# Replacements in an antibody Fv against vitellogenin-1

The target is vitellogenin-1 (vit-1) of Caenorhabditis elegans, a yolk protein precursor, and the binder is an antibody Fv. Every structure and binding effect described here is computed, not measured.

Target segment: SVCKVQKNQIRTFDDVLYNTPLTTCYSLIAKDCSEEPTFAVLSKKTEKNSEEMIIKVIRGEQEIVAQLQNEEIRVKVDGKKILSEDYSAHQIERLGESDIVIELPEGEVRFDGYTIKTQLPSYSRKNQLCGLCGNNDDESTNEFYTSDNTETKDIEEFHRSYLLKNEECE

Starting design: VH: EVQLVQSGAEVKKPGSSVKVSCKASGGTFSSYAISWVRQAPGQGLEWMGVIIPIFGKANYAQKFQGRVTITADESTSTAYMELSSLRSEDTAVYYCARGRSYRSTFDYWGQGTLVTVSS VL: NFMLTQPHSVSESPGKTVTISCTRSSGSIASNFVQWYQQRPGSAPTTVIYEDYQRPSGVPDRFSGSIDSSSNSASLTISGLKTEDEADYYCQSYDSSNHYWVFGGGTKLTVL

In silico complex, binder last:
């Protein structure tokens, strides 16, 4: 299953397409919502009117943040910049000058500054995923559960429930 | 700027529980780790446990396993530490501290909360 | 499990240099980064060294950290000692095997 985020649209793990303009606040894209969480994927816009994003991946005990800087992907692990020759030590693969893959325990995240592709095995974590990418339950009709696990048909309510607002973003 | 503001001092009887709060402001809350560290009078620093709020699962030092519960409320940007079955040796200043991940260095500390356990 | 052992106290005169050691009991000191915290009486700790050698913004360059693999220890060195440096100092490192933070016992620095 693949969830794709680009151009203010999300195509969920269950192949549901909807518009969701990300903001300069982080939003929860996909998370392991089981009793033993293993990863979370978050993203925000670099600027209010930009299609360029910053991705944050929490993977086990580590924080990985990636963004374009001067047309090259810059990666930080736990706040420390990692050079491309060190990516493999952190289970990160460089596919091109601005294109990386970050390994997850049972999948991967591909990111190029403008597109986020989260790929998970179709057999894993059914109904134990949450976020803007949905719950990966093979049903498109129950995709919109808010962060408090309430079903909604209101996409704006769904989106707002995964937005991590604070005083310094909008 | 990030600030961590803790709840006020408390006086408790042995056998009771205490819940200390740590409210974060000035940055993203849910994706950062909040650790709890205590310091008994005249003693050193002792790490108690940690939570990353968006995961919702805490890790605890073995010494405190079973007596401490660390939680977070993302809607109020507040982490909590609850210590049960209090004893006189639990009298300490309790600090919260923030890091980027479970194993990152602490970049900000709360002001501390004095908990006194006396009969 | 490992412990970090520090001297209980050290003292030195203003203008001189002091070194506070932090010895790891098992496993390599180089396995995980070492941090150093300063704590003045009645105050919360503040970071003076992180990731073995790095100074946060605002910390004077007379504070430095080092790692000695042969003695399995980390050290905090304060040169040009000032009376305001009188404080308790703690080292810290992560225990990757058991997934928790270990603090040293603390060192009281007296500036005479």
């Amino acid at each position: 299953s693949v969830c794709k985020v680009q151009k203010n649209q999300i195509r969920t793990f269950d192949d549901v397409l909807y518009n969701t303009p990300l903001t300069t606040c982080y939003s929860l894209i996909a998370k392991d919502c089981s009793e033993e969480p293993t990863f979370a994927v978050l993203s925000k816009k670099t600027e209010k009117n930009s299609e360029e994003m910053i991705i944050k991946v929490i993977r086990g005990e580590q924080e990985i943040v990636a963004q374009l800087q001067n047309e090259e992907i810059r990666v930080k692990v736990d706040g420390k910049k990692i050079l491309s020759e060190d990516y493999s030590a952190h289970q990160i693969e460089r596919l091109g000058e601005s294109d990386i893959v970050i390994e997850l325990p049972e999948g991967e995240v591909r990111f190029d500054g403008y597109t986020i592709k989260t790929q998970l095995p179709s057999y894993s974590r059914k109904n134990q995923l949450c976020g803007l990418c949905g719950n990966n339950d093979d049903e498109s009709t129950n995709e919109f559960y808010t962060s408090d696990n309430t079903e909604t048909k209101d996409i704006e309510e769904f989106h707002r429930s995964y937005l991590l607002k604070n005083e310094e973003c909008e | 700027e990030v600030q961590l503001v803790q709840s006020g001092a408390e006086v408790k009887k042995p056998g009771s529980s205490v819940k200390v709060s740590c409210k974060a402001s000035g940055g993203t809350f849910s994706s950062y780790a909040i650790s709890w560290v205590r310091q008994a009078p005249g003693q050193g620093l002792e790490w108690m446990g940690v939570i990353i709020p968006i995961f919702g699962k805490a890790n605890y030092a073995q010494k405190f396993q079973g007596r401490v519960t660390i939680t977070a409320d993302e809607s109020t940007s507040t982490a909590y530490m609850e210590l049960s079955s209090l004893r006189s040796e639990d009298t300490a200043v309790y600090y919260c501290a923030r890091g980027r991940s479970y194993r990152s260095t602490f970049d900000y500390w709360g002001q501390g909360t004095l908990v006194t356990v006396s009969s | 499990n490992f412990m970090l052992t520090q001297p209980h106290s050290v003292s030195e005169s203003p203008g001189k240099t002091v070194t506070i050691s932090c010895t790891r009991s098992s496993g390599s000191i180089a396995s995980n980064f070492v941090q150093w915290y300063q704590q003045r009486p009645g105050s919360a700790p503040t970071t003076v060294i992180y990731e073995d050698y790095q100074r946060p913004s605002g910390v004077p360059d007379r504070f430095s950290g080092s790692i000695d693999s042969s003695s399995n220890s980390a050290s905090l060195t304060i040169s040009g000692l000032k009376t305001e440096d009188e404080a308790d100092y703690y080292c810290q490192s992560y225990d990757s095997s058991n997934h928790y933070w270990v603090f040293g016992g603390g060192t009281k620095l007296t500036v005479l």

Binder residues carry H: or L: for the heavy or light chain, and unprefixed residues belong to the target. Numbering is sequential along each chain and follows no antibody scheme.

The starting design sits mainly on its heavy chain. In CDR-H2, H:I54 rests against target L28 and L42, while H:F55 covers P37, F39, A40 and I58. CDR-H1 follows the target loop from L164 to E167 and reaches K56. CDR-H3 faces the acidic E61, E63 and D78, and L:Y94 and L:H99 also hydrogen-bond to E61. This design is the first reference, the best design so far, on which a variant is built and against which it is judged.

## 1. H:S30->M

H:S30, in CDR-H1, lies against target L164. One would expect the H:S30->M variant to bind about as tightly as the reference.

Methionine keeps the L164 contact, and the H:G27 backbone gains hydrogen bonds to N166 and E168. The longer side chain finds no new partner, which may be why it adds little. The reference stays.

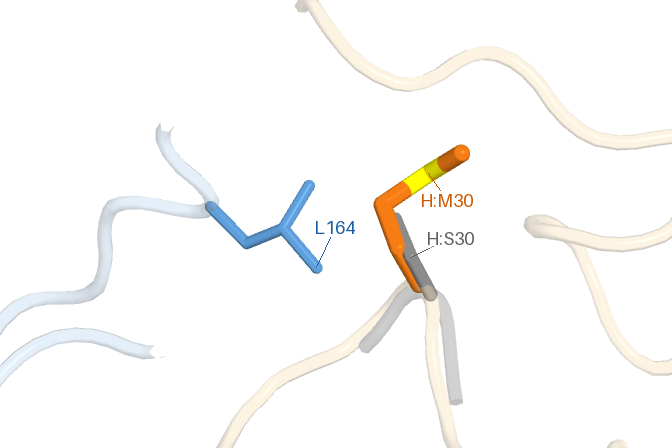
H:S30->M beside target L164, with the old side chain gray, the new one orange and the target blue. Only one of the repeated predictions is pictured each time, with dashes for its possible hydrogen bonds; only those that persist from model to model count as bonds in the text.

## 2. H:G99->D, H:R100->K, H:S104->G

In CDR-H3, H:G99 has no lasting target contact, H:R100 forms a salt bridge with E63 and touches G79, and H:S104 grazes D78. Predicted direction of binding with these replacements: sharply downward.

The variant cannot be placed reliably on the target, so contacts offer no explanation. An added carboxylate near an acidic surface or an altered loop shape could be responsible. None of the replacements is kept.

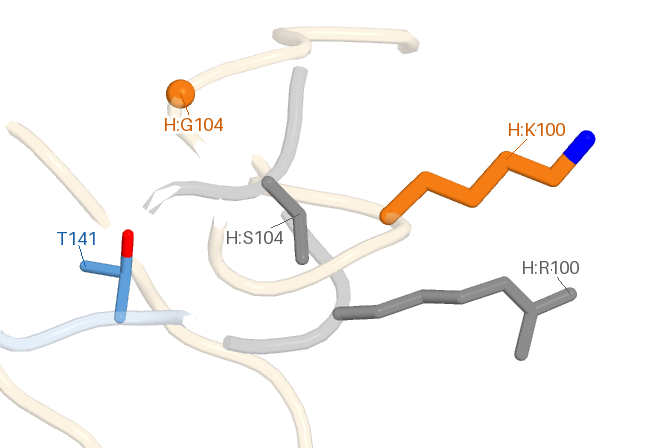
H:R100->K and H:S104->G with target T141, the old binder overlaid on the new pose.

## 3. H:T28->Y

H:T28, in CDR-H1, hydrogen-bonds to target N166. Were the binder to take on H:T28->Y, the predicted result would be a large improvement in binding.

Tyrosine lies against Y26, L164 and N166 and hydrogen-bonds to the Y26 backbone. Its ring plausibly spans a gap between target loops that threonine is too short to cross. Elsewhere, L:E51 gains a salt bridge with K80, and H:I52 leaves I58. This variant becomes the reference.

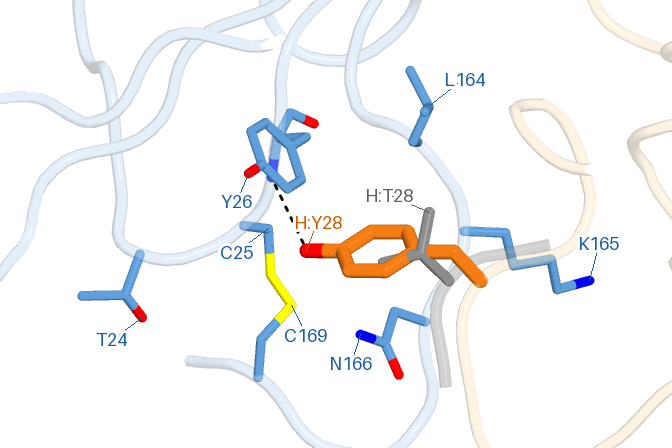
H:T28->Y among target Y26, L164, K165 and N166.

## 4. H:S30->D, H:S101->N, L:N32->D

H:S30 touches target L164. H:S101, in CDR-H3, contacts Q62 and hydrogen-bonds to D78 and the E61 backbone, while L:N32, in CDR-L1, has no regular partner. Should the binder carry these replacements, its predicted affinity will fall steeply.

H:D30 still touches L164. H:N101 holds D78 but gives up E61 and Q62, and the salt bridge from H:K57 to E36 disappears. Extra negative charge may suit this acidic target poorly, though no single replacement can be blamed. The reference is unchanged.

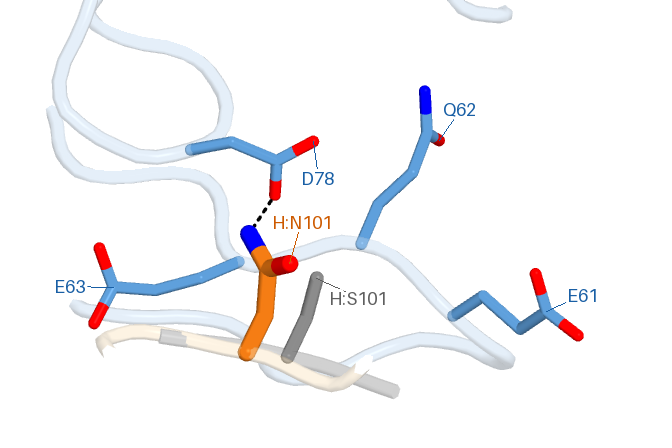
H:S101->N with target E61, Q62, E63 and D78.

## 5. H:F29->D

H:F29, in CDR-H1, only brushes target K165. One would expect the H:F29->D variant to bind more tightly than the reference.

Aspartate settles against L164, H:G26 pairs backbone to backbone with E167, and H:F55 adds contacts with K31 and T38. Meanwhile H:Y28 lets go of Y26 and L164. Removing the bulky ring may let CDR-H1 realign along the target loop. This variant, carrying H:Y28 and H:D29, becomes the reference.

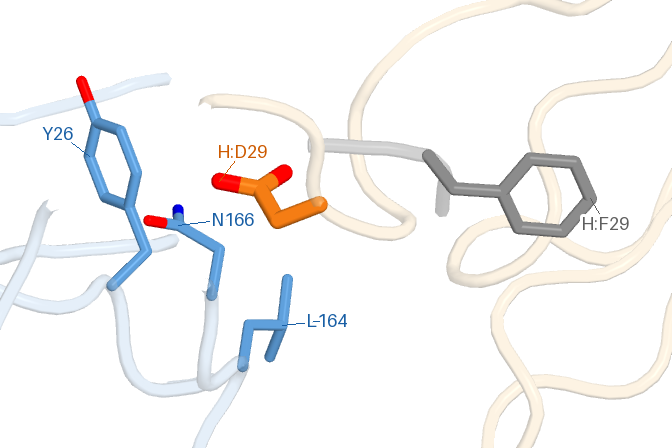
H:F29->D with target Y26, L164 and N166.

## 6. L:F33->Y

L:F33, in CDR-L1, leans on target K80. Predicted direction of binding with L:F33->Y: essentially level.

Tyrosine retains that contact and adds a hydrogen bond to K80, while H:R103 comes against D78. A bond to a lysine that water can already satisfy probably brings little net gain. The replacement is not carried forward.

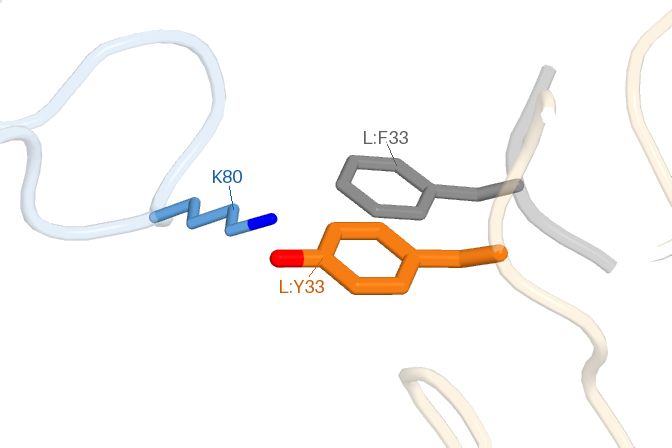
L:F33->Y beside target K80.

## 7. H:I52->R, H:S101->N, L:N98->L

H:I52, in CDR-H2, touches target I58 in the current reference. H:S101 contacts E63 and hydrogen-bonds to D78, and L:N98, in CDR-L3, has no stable contact. Were the binder to take on these replacements, the computed result would be a large loss of binding.

The pose shifts. Neither H:R52 nor L:L98 engages the target, and H:N101 merely skims E63, D78 and G79. H:I54 loses L28, and E167 trades H:G26 for the heavy chain's N-terminus. A charge beside the hydrophobic CDR-H2 contacts is a possible cause, but this variant does not isolate it. The reference stands.

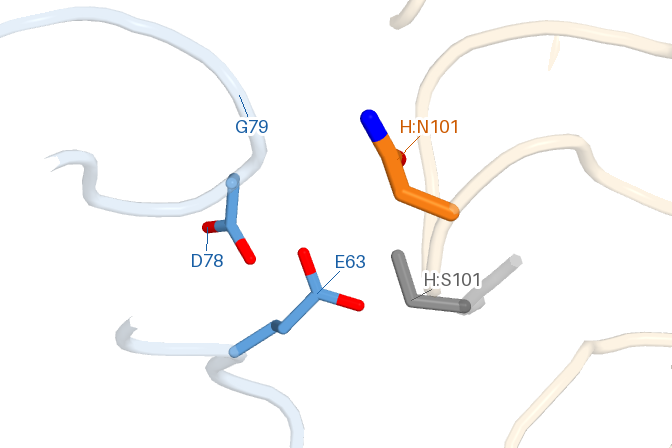
H:S101->N with target E63, D78 and G79, the old binder overlaid on the new pose.

## 8. H:A33->V, H:I52->R, H:G99->S, L:F33->Y

H:A33 in CDR-H1 and H:G99 in CDR-H3 make no lasting target contact. H:I52 touches I58, and L:F33 touches K80. Should the binder carry these replacements, its modelled affinity will fall.

Here H:R52 lies along I58 and hydrogen-bonds to the E61 backbone, while H:V33, H:S99 and L:Y33 find no partner. H:D29 exchanges L164 for a salt bridge with K56, and H:I54 again loses L28. The new polar bonds apparently fail to repay the lost packing. The variant is set aside.

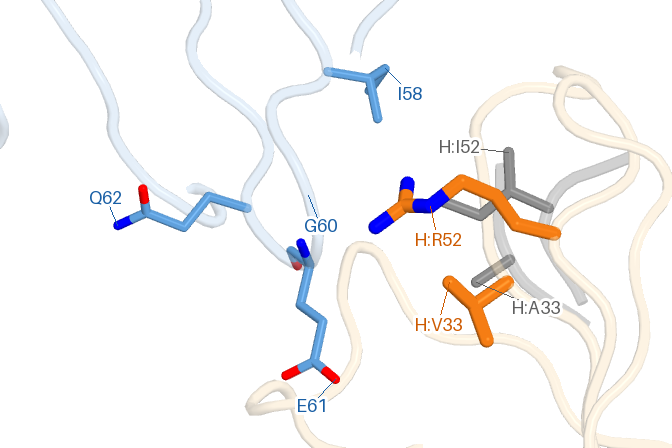
H:I52->R and H:A33->V with target I58, G60, E61 and Q62.

## 9. L:S96->R

L:S96, in CDR-L3, has no persistent contact with the target. One would expect the L:S96->R variant to bind more weakly than the reference.

Arginine has no target partner either. Elsewhere, L:F33 loses K80, H:K57 meets P37, and H:R100 approaches the likewise positive K56. The effect seems indirect, and the contacts do not clearly explain it. Serine stays.

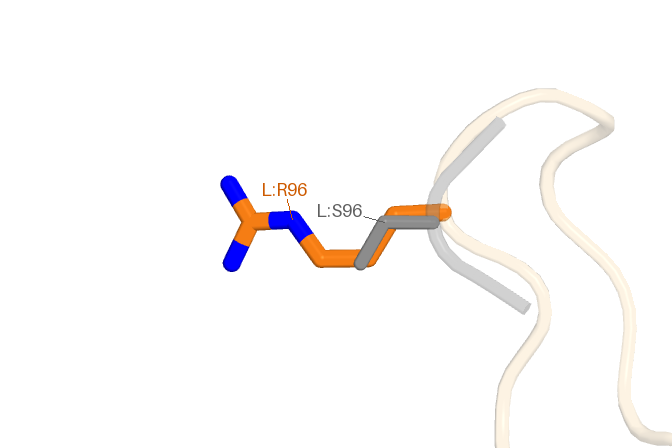
L:S96->R, with no target residue near enough to draw.

## 10. H:I52->R, H:S101->N, H:T105->P, L:H99->R

H:I52 touches target I58, and H:S101 engages E63 and D78. H:T105, in CDR-H3, has no regular contact, while L:H99, in CDR-L3, lies against E61 and hydrogen-bonds to it. Predicted direction of binding with these replacements: steeply downward.

No dependable arrangement of the complex emerges, so new contacts cannot be read. Long arginines might crowd the region around I58 and E61, but that is conjecture. The reference is retained.

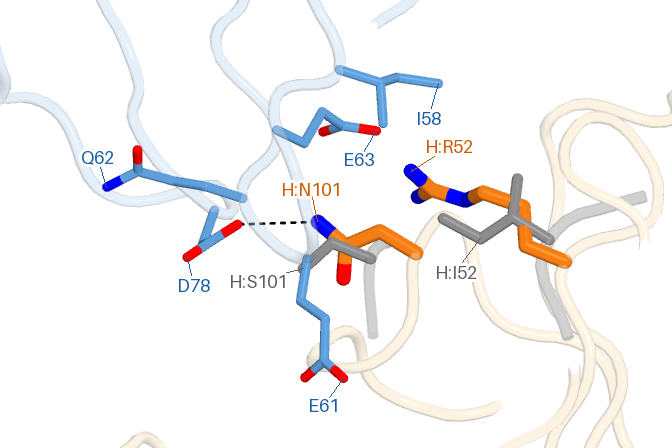
H:S101->N and H:I52->R with target I58, E61, Q62, E63 and D78.

## 11. H:S101->N, H:T105->P

H:S101 contacts target E63 and hydrogen-bonds to D78, and H:T105 has no stable partner. Were the binder to take on this CDR-H3 pair, the predicted result would be an improvement in binding.

H:N101 both touches and hydrogen-bonds to E63, while H:P105 stays off the target. H:D29 gains a hydrogen bond to N166, although L:F33 loses K80 and L:Y94 loses its bond to E61. Proline may stiffen the loop so that the amide meets the carboxylate, but their contributions cannot be separated. The earlier losses with H:N101 may therefore reflect the accompanying replacements. This variant becomes the reference.

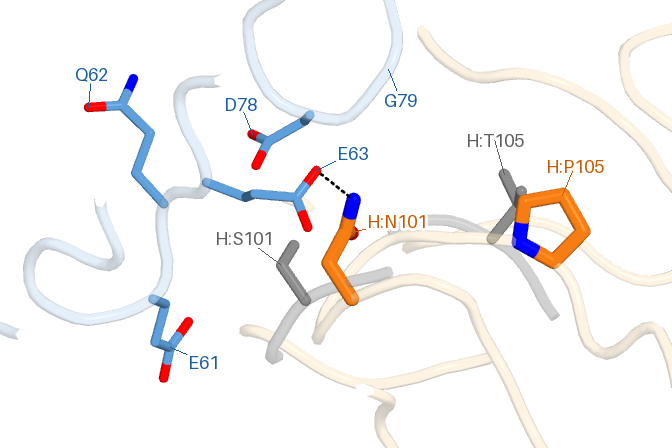
H:S101->N and H:T105->P with target E61, Q62, E63, D78 and G79.

## 12. H:I52->R

H:I52 now makes only glancing contact with target I58. Should the binder carry H:I52->R alone, its predicted affinity will drop sharply.

The modelled placement is too uncertain to interpret. Still, this replacement is enough to cause a loss here, and every variant containing it fares worse. A long, charged side chain probably disturbs the seating of nearby H:I54 and H:F55. Isoleucine stays.

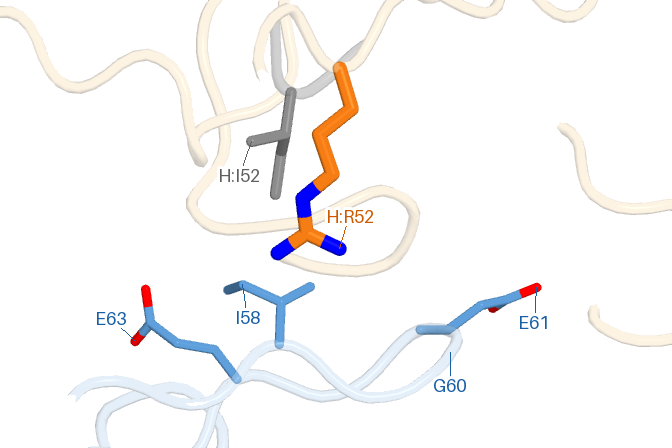
H:I52->R with target I58, G60, E61 and E63.

## 13. H:D29->M

H:D29 rests against target L164 and N166 and hydrogen-bonds to the latter. One would expect the H:D29->M variant to bind far more weakly than the reference.

Methionine makes no lasting contact. H:G26 loses its bonds to E167 and H:S31 its bond to K56, though H:Y28 picks up K165 and N166. Since phenylalanine also trails aspartate, this position seems to need a short polar side chain to keep CDR-H1 aligned. Aspartate is retained.

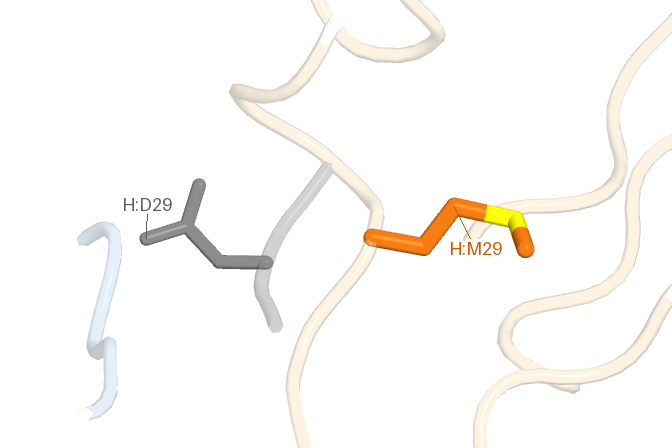
H:D29->M, the old binder overlaid on the new pose, with no target residue near enough to draw.

## 14. L:F33->Y, L:Y100->G

Neither L:F33 in CDR-L1 nor L:Y100 in CDR-L3 holds a target contact in this reference. Predicted direction of binding with both replacements: about level.

L:Y33 hydrogen-bonds to K80, again without evident benefit, and L:G100 has no partner. H:G27 gains a bond to E168, while H:D29 loses its bond to N166 and H:I54 leaves L42. Such gains and losses may roughly cancel. The reference stays.

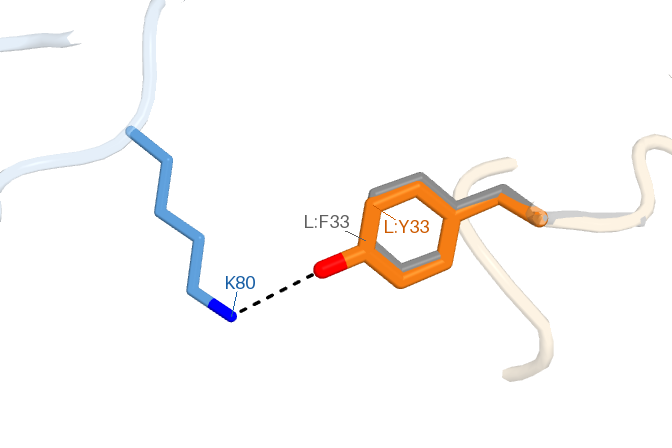
L:F33->Y with target K80, the old binder overlaid on the new pose.

## The resulting design

The best design is variant 11, which carries H:T28->Y, H:F29->D, H:S101->N and H:T105->P. It is predicted to bind far better than the start, and its interface is modelled with confidence.

Final design: VH: EVQLVQSGAEVKKPGSSVKVSCKASGGYDSSYAISWVRQAPGQGLEWMGVIIPIFGKANYAQKFQGRVTITADESTSTAYMELSSLRSEDTAVYYCARGRNYRSPFDYWGQGTLVTVSS VL: NFMLTQPHSVSESPGKTVTISCTRSSGSIASNFVQWYQQRPGSAPTTVIYEDYQRPSGVPDRFSGSIDSSSNSASLTISGLKTEDEADYYCQSYDSSNHYWVFGGGTKLTVL

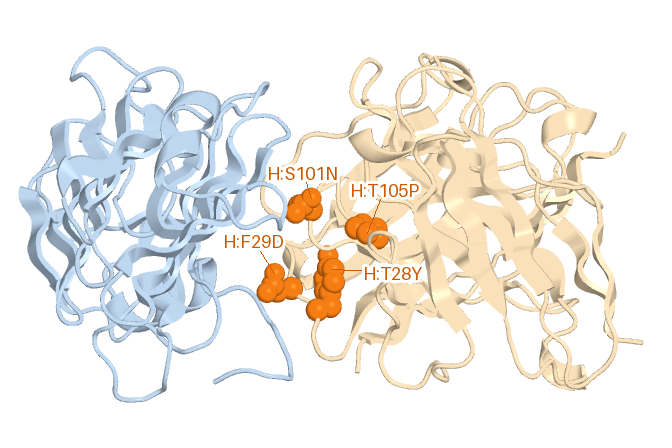
The whole final complex, with the target pale blue, the binder pale orange and the side chains that differ from the start as orange spheres.

## What this target wants from a binder

The predictions favor a hydrophobic CDR-H2 tip, with aliphatic H:I54 against target L28, L42 and L164, and aromatic H:F55 over P37 to A40, I58 and G60. Neither position is varied, so their importance is inferred from contacts. Beside them, isoleucine is favored over arginine at H:52.

Along the target loop from L164 to E168, they favor a short polar aspartate at H:29, with the H:G26 backbone bonded to E167 and H:S31 bonded to nearby K56. Tyrosine at H:28 brings a large predicted gain, although its initial contacts do not persist in the final model.

At the acidic patch they favor hydrogen-bond donors and well-placed positive charge: H:N101, together with H:P105, for E63, H:R103 for D78, and H:N59 and L:H99 for E61, against which H:Y102 also rests.

They argue against arginine at H:52 or L:96 and against large hydrophobic residues at H:29. Aspartates at H:30, H:99 and L:32 are suspect, but appear only in combinations. Methionine at H:30 and an extra hydrogen bond to K80 offer no predicted advantage.